The surface in question belongs to a MoaD family protein from the TACK group of archaea: a largely hydrophobic face of β-strands, bordered by loops and a short helix. The binder is a nanobody (VHH).

Target sequence: MKVKVEYIGHIRNVIGSVKEEEVEIRDNSSIADLLMFLSEKYGEPFKNAIYEKKGTDVKSNYIVTVNGYLLNQLKGIETKLKNGDHVVLLPIVSGG

Starting nanobody: QLQLQESGPGLVKPSETLSLTCTVSGGSSSSSNIIYGWIRQPPGKGLEWIGHIDNNRNTNYNPSLENRVTISVDTSKNQFSLKLSSVTAADTAVYYCARLDVYPGSPHPSDYRGQGTLVTVSS

Predicted complex (target, then binder):
């Protein structure tokens, strides 16, 4: 399946100024699976930007949305994605 | 159109508590998902995230500040606040309030920021 990932804020500097991309992943993939795929694609700079030092918890200053829904309104990081879903990754650091 | 305005003392003594209020005015939002945040910029440094609270009262604080930070929301007054305890000269910065409105069915959040207010920590 294909999902669109949009990057907002300073994470773009980590991944080569990509604003958005279409990502092809396995059917029934979760947000956790998507982040792991992107971590392999972009390497340690991506991991260090988005995960806490311990384990695979997303840093507290990052917001993840799926089609405009926050993860805490869904099933958290285990939320299943569908073909055509729009995922947004953004830190709460004003670009102002 | 939504507007954010910081208010509070511009001068705070060391060891005291820095207290700021952000007042939200203008229009209304159809979003059920609102995030209220605080950021700061110390002189000659980059922006630093302080923390945020959502409209379910879930808080997320910068780990380097978390034992000194309290963020709260008063929806009846359209206000949210920052308290930073035990301040030192290192807490001198321009403080900004921020709000992020996330809309179901829309990929693009609405992002709002105040003009900033300088808070100086000095004897």
């Amino acid at each position: 399946m294909k999902v669109k990932v949009e990057y907002i804020g300073h994470i773009r500097n980590v991944i080569g100024s990509v604003k958005e991309e279409e990502v092809e992943i396995r059917d029934n993939s979760s947000i956790a699976d998507l982040l792991m795929f992107l971590s392999e694609k972009y390497g340690e700079p991506f991991k260090n930007a988005i995960y806490e030092k311990k384990g695979t918890d997303v840093k507290s200053n990052y917001i993840v949305t799926v089609n405009g829904y926050l993860l805490n309104q869904l099933k958290g990081i285990e939320t299943k994605l569908k073909n055509g879903d729009h995922v947004v990754l953004l830190p709460i650091v004003s670009g102002g | 159109q939504l507007q954010l305005q910081e208010s509070g003392p511009g001068l705070v003594k060391p060891s005291e508590t820095l207290s700021l209020t952000c007042t939200v005015s203008g229009g209304s939002s159809s979003s059920s998902n609102i995030i209220y945040g605080w950021i700061r910029q110390p002189p000659g440094k980059g922006l630093e995230w302080i923390g945020h609270i959502d409209n379910n009262r879930n808080t997320n604080y910068n780990p380097s500040l978390e034992n000194r930070v309290t963020i709260s929301v008063d929806t009846s007054k359209n206000q949210f606040s920052l308290k930073l305890s035990s301040v030192t000269a290192a807490d001198t910065a321009v403080y900004y309030c921020a709000r992020l409105d996330v809309y179901p069915g829309s990929p693009h959040p609405s992002d709002y920021r105040g003009q900033g207010t300088l808070v100086t920590v000095s004897s």

Nothing here is measured: the structures are predicted, and each replacement's effect is inferred from a computed assessment of the interface. Each round is compared with the reference, the best design so far. Numbering is sequential along each chain and follows no antibody scheme.

Round 1: what does D54Y do in the nanobody's CDR2?

Result: The variant is expected to be a weaker binder than the start. An aromatic ring replaces a negative charge, but neither design docks reliably, so contacts cannot explain the difference.

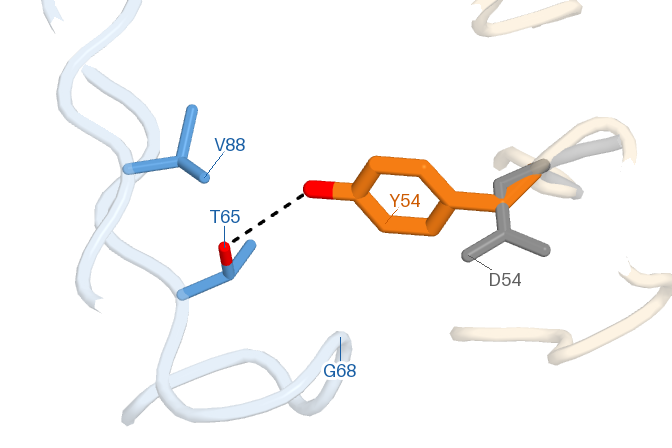
D54Y near target T65, G68 and V88, with the old binder laid onto the new pose (old side chain gray, new orange, target residues blue). These views use one predicted model apiece and draw its polar contacts as dashes; some don't hold up in repeat predictions, and the text doesn't count them.

Round 2: what about V102I with S106E in CDR3?

Result: The calculation disfavors the pair. The loop gains bulk and a charge, and the nanobody's placement stays uncertain.

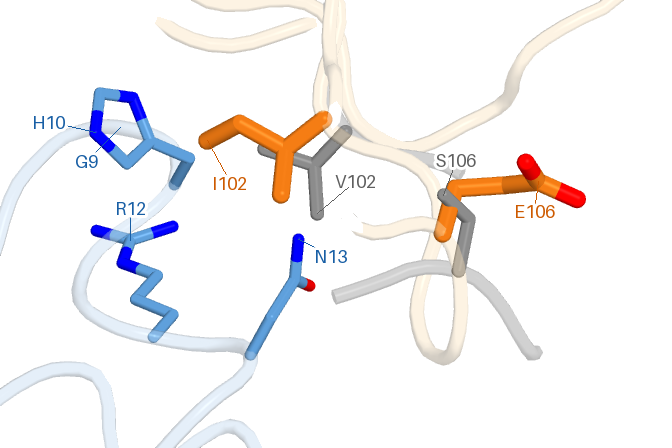
V102I and S106E near target G9, H10, R12 and N13, with the old binder overlaid on the new pose.

Round 3: how do H52Y in CDR2 and V102A in CDR3 fare?

Result: Weaker binding is expected. One side chain grows and the other shrinks, with no dependable interface to interpret.

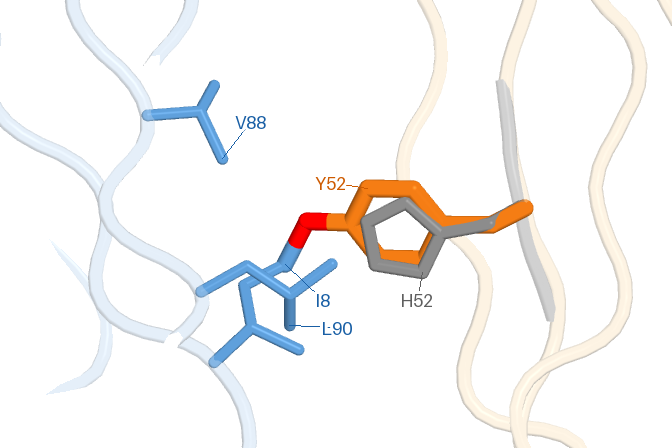
H52Y near target I8, V88 and L90, with the old binder overlaid on the new pose.

Round 4: what follows from N60Y in CDR2 and Y103S in CDR3?

Result: This pair is disfavored too. Adding a tyrosine to one loop and removing one from another leaves the docking unresolved.

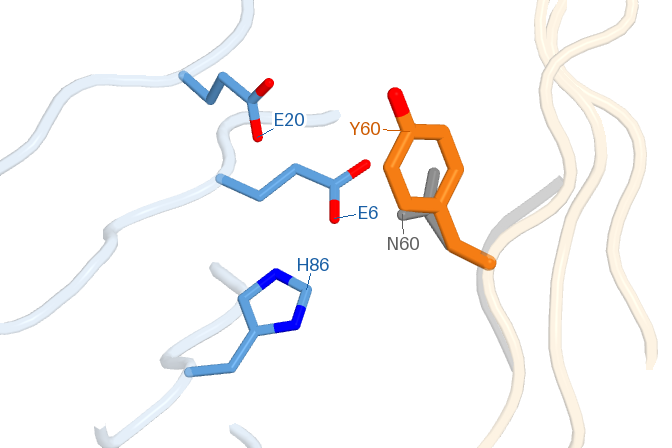
N60Y near target E6, E20 and H86, with the old binder overlaid on the new pose.

Round 5: what do G105Q and P107H do in CDR3?

Result: They are expected to give a weaker binder, and the start remains the reference. Replacing glycine and proline can reshape a loop, but there is no trustworthy pose to examine.

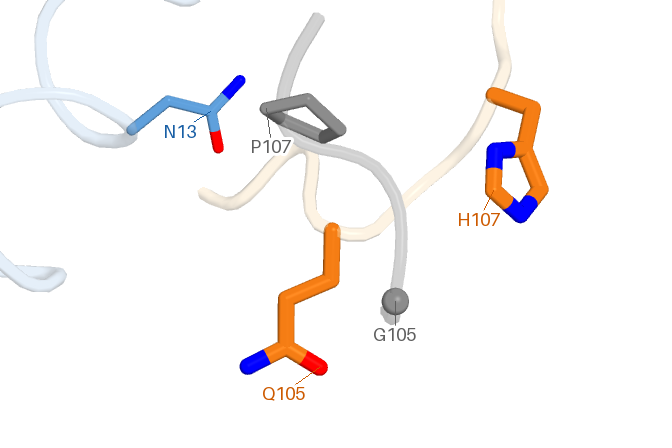
G105Q and P107H near target N13, with the old binder overlaid on the new pose.

Round 6: what happens with D54Y in CDR2 and D111I in CDR3?

Result: This design is expected to be a far stronger binder and becomes the reference. A defined pose appears, in which binder Y54 rests against target I63 and L70 while binder I111 grazes target I8 and L90. Removing two carboxylates plausibly suits a face where charge is costly to bury. Because D54Y alone is disfavored, D111I makes the difference when Y54 is present; whether it would suffice alone is untested.

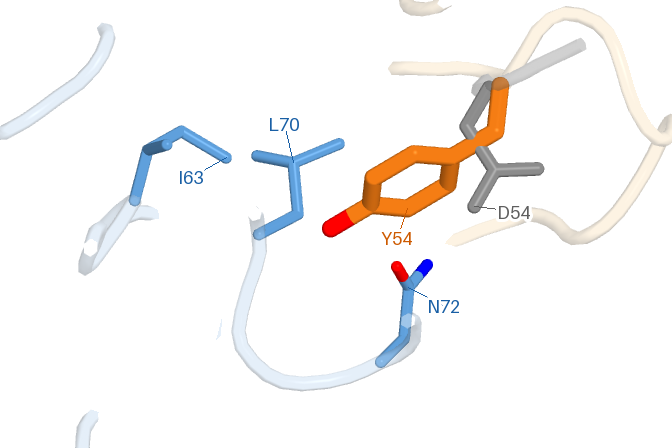
D54Y beside target I63, L70 and N72.

Round 7: how does P104K in CDR3 fare?

Result: The calculation disfavors it. Lysine lies against target Y69 as proline does, but binder L100 loses contact with target I63, and binder G105 loses its backbone hydrogen bond with target N67. Proline's rigidity may hold the loop in a shape that supports those contacts.

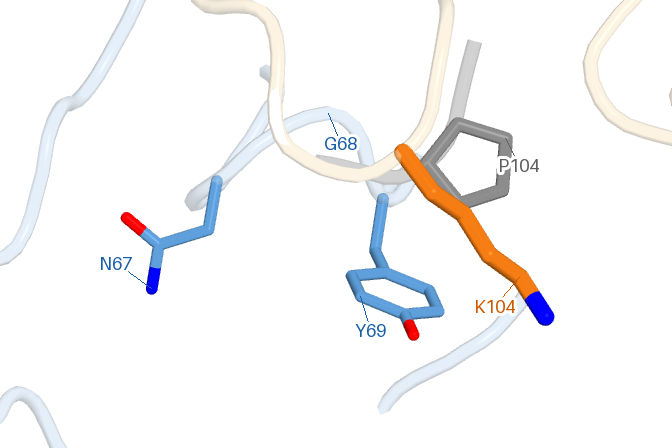
P104K beside target N67, G68 and Y69.

Round 8: what about H52T in CDR2 with G105Q in CDR3?

Result: Far weaker binding is expected. In the reference, binder H52 presses on target I92 and binder G105 pairs its backbone with target N67; the variant no longer has a reliable pose. Threonine may be too short, or glutamine may disturb a turn that needs glycine, but the two effects cannot be separated.

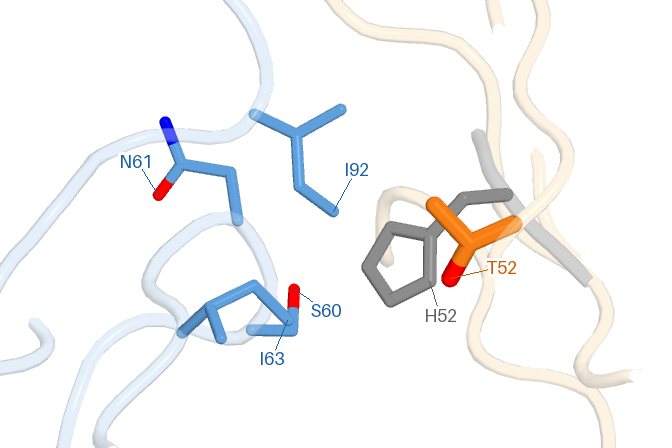
H52T with target S60, N61, I63 and I92.

Round 9: what does L100I do in CDR3?

Result: It is strongly favored by the calculation and joins the reference. Leucine contacts target I63 and L90, whereas isoleucine contacts L90 and I92. Binder V102 also gives up its contact with target G68. The two side chains are equal in size, so the gain probably comes from shape: branching nearer the backbone may fit this hydrophobic patch better.

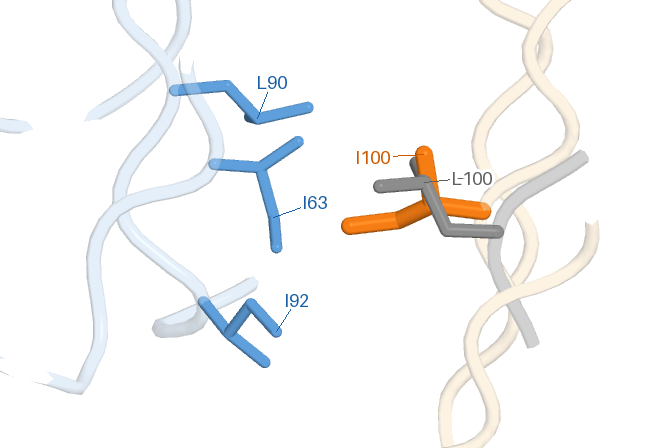
L100I beside target I63, L90 and I92.

Round 10: how do I100Y and P109Q in CDR3 compare?

Result: The variant is expected to be a weaker binder. Binder Y100 keeps target L90 and I92, reaches I63 and hydrogen-bonds to the I92 backbone. However, binder Q109 keeps target I8 but loses V88, binder H52 leaves target I63, and binder H108 loses its hydrogen bond to target E6. The large ring may displace its neighbors, or glutamine may be too polar for its site. Extra contacts at one position do not guarantee an overall gain.

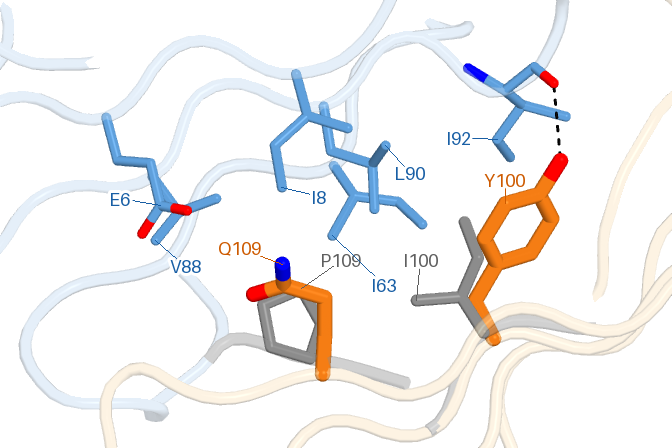
I100Y and P109Q with target E6, I8, I63, V88, L90 and I92.

Round 11: what comes of N60V in CDR2?

Result: Predicted binding is about the same, so the reference stands. Valine sits against target S60, which asparagine only brushes, while binder I35 loses target L70. These changes may offset each other.

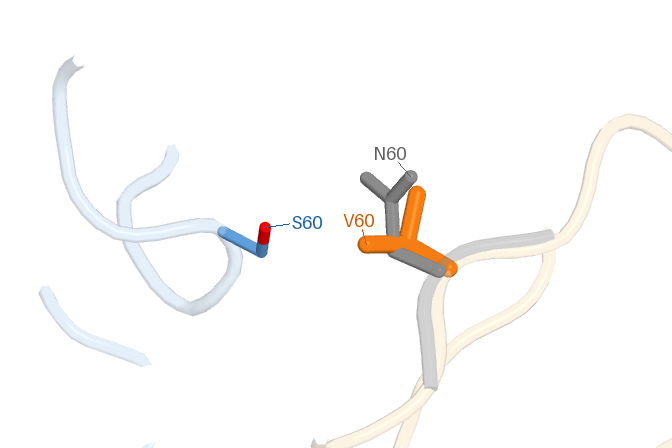
Binder N60V beside target S60.

Round 12: what does P107N do in CDR3?

Result: It is disfavored by the calculation. Both residues lie against target H86, but binder I35 loses target L70. That loss also occurs in round 11 without evident cost, so the contacts explain little; a less rigid loop is one possible cause.

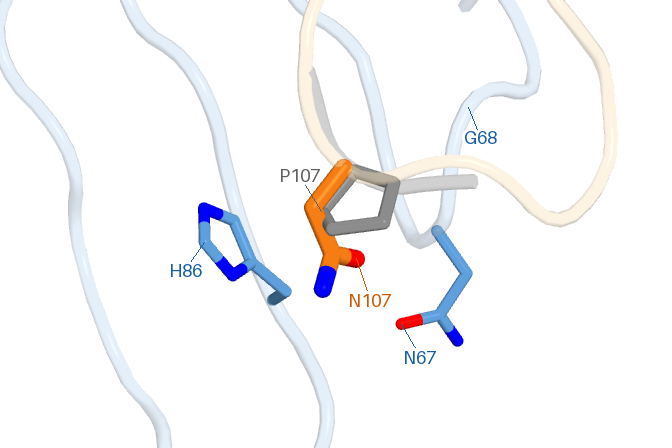
P107N beside target N67, G68 and H86.

Round 13: how does P109I in CDR3 fare?

Result: A stronger binder is expected, and the replacement is carried forward. Proline touches target I8 and V88, while isoleucine keeps only V88. Elsewhere, binder N60 gains a hydrogen bond to the backbone of target S60, and binder H108 loses its bond to target E6. Isoleucine may keep the site hydrophobic while letting the nanobody settle differently, though this trade does not clearly account for the gain.

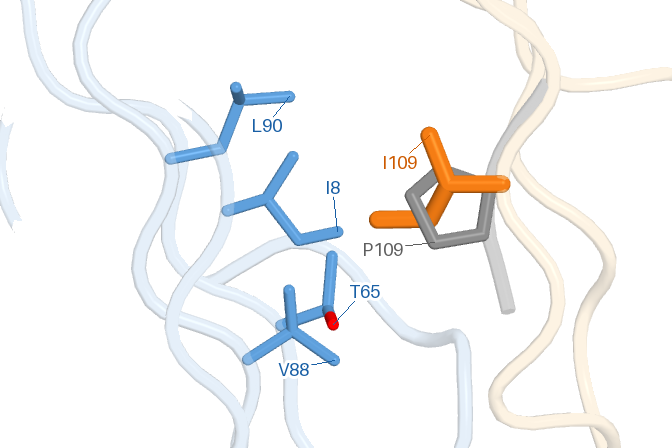
P109I with target I8, T65, V88 and L90.

Round 14: what about S106T in CDR3?

Result: The calculation shows no clear preference, and serine stays. Serine only skims target N67 and G68, whereas threonine forms a backbone-to-backbone hydrogen bond with G68. Such a bond may simply replace one with water.

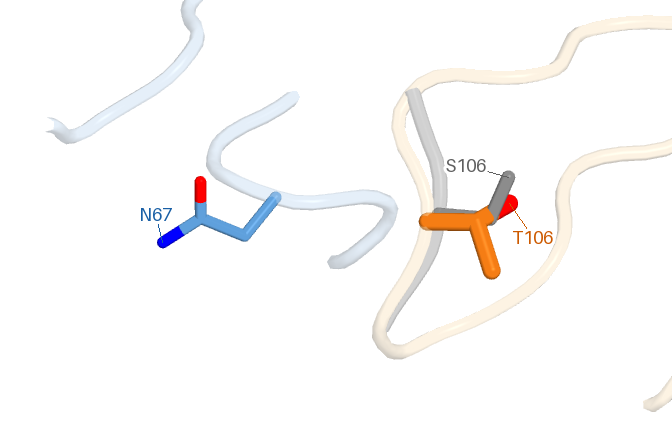
S106T beside target N67.

Round 15: what happens when R57G in CDR2 accompanies S106T?

Result: Expected binding is essentially unchanged, and neither replacement is kept. Binder position 57 makes no lasting target contact as arginine or glycine. Binder T106 now pairs its backbone with both target N67 and G68, again without predicted benefit.

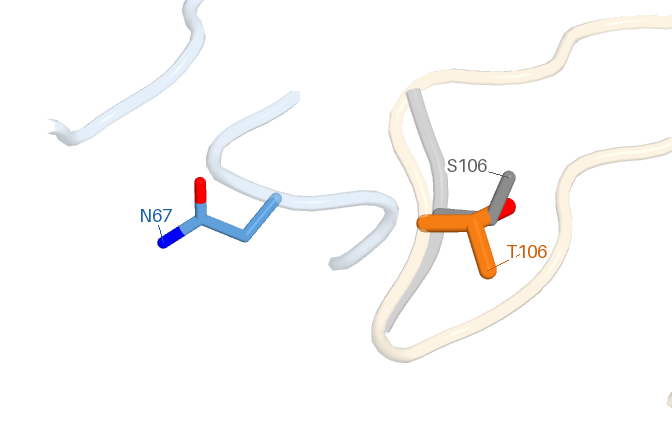
S106T in round 15, beside target N67.

Round 16: what does N58I do in CDR2?

Result: It comes out level with the reference and is not adopted. Isoleucine lies against target N72, which asparagine scarcely reaches. A hydrophobic group probably gains little from this polar neighbor.

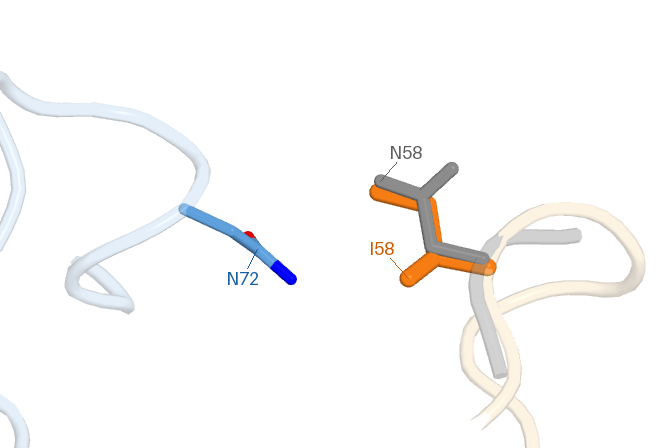
N58I beside target N72.

The best design overall comes from round 13. It carries D54Y, L100I, P109I and D111I, has a confidently predicted interface, and is expected to be a far stronger binder than the start.

Final sequence: QLQLQESGPGLVKPSETLSLTCTVSGGSSSSSNIIYGWIRQPPGKGLEWIGHIYNNRNTNYNPSLENRVTISVDTSKNQFSLKLSSVTAADTAVYYCARIDVYPGSPHISIYRGQGTLVTVSS

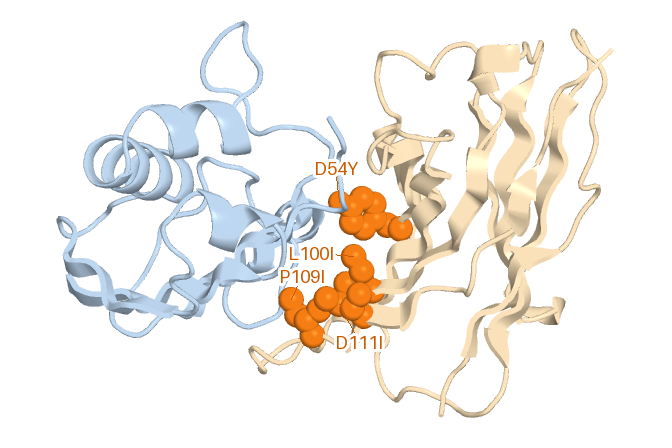
The final complex, with the target pale blue, the binder pale orange and side chains that differ from the start as orange spheres.

What does this target want from a binder? The predictions favor well-fitted hydrophobic side chains over its strand face. Binder I100 covers target L90 and I92, binder I109 meets target V88, and binder I111 meets target L90. The rings of binder Y54 and H52 share target I63 and extend to target L70 and I92, respectively. Binder I35, V102 and framework L47 and W49 widen this cover, while binder N33 and N60 hydrogen-bond to target Q73 and S60.

The predictions also favor preserving the CDR3 turn, where binder P104 and P107 rest on target Y69 and H86 and binder G105 pairs with target N67. They argue against polar replacements for those two prolines, against keeping aspartate at binder position 111, and against the pairs H52T with G105Q and I100Y with P109Q. Added contacts at binder positions 58, 60 and 106 bring no clear predicted gain when introduced by the replacements tried there.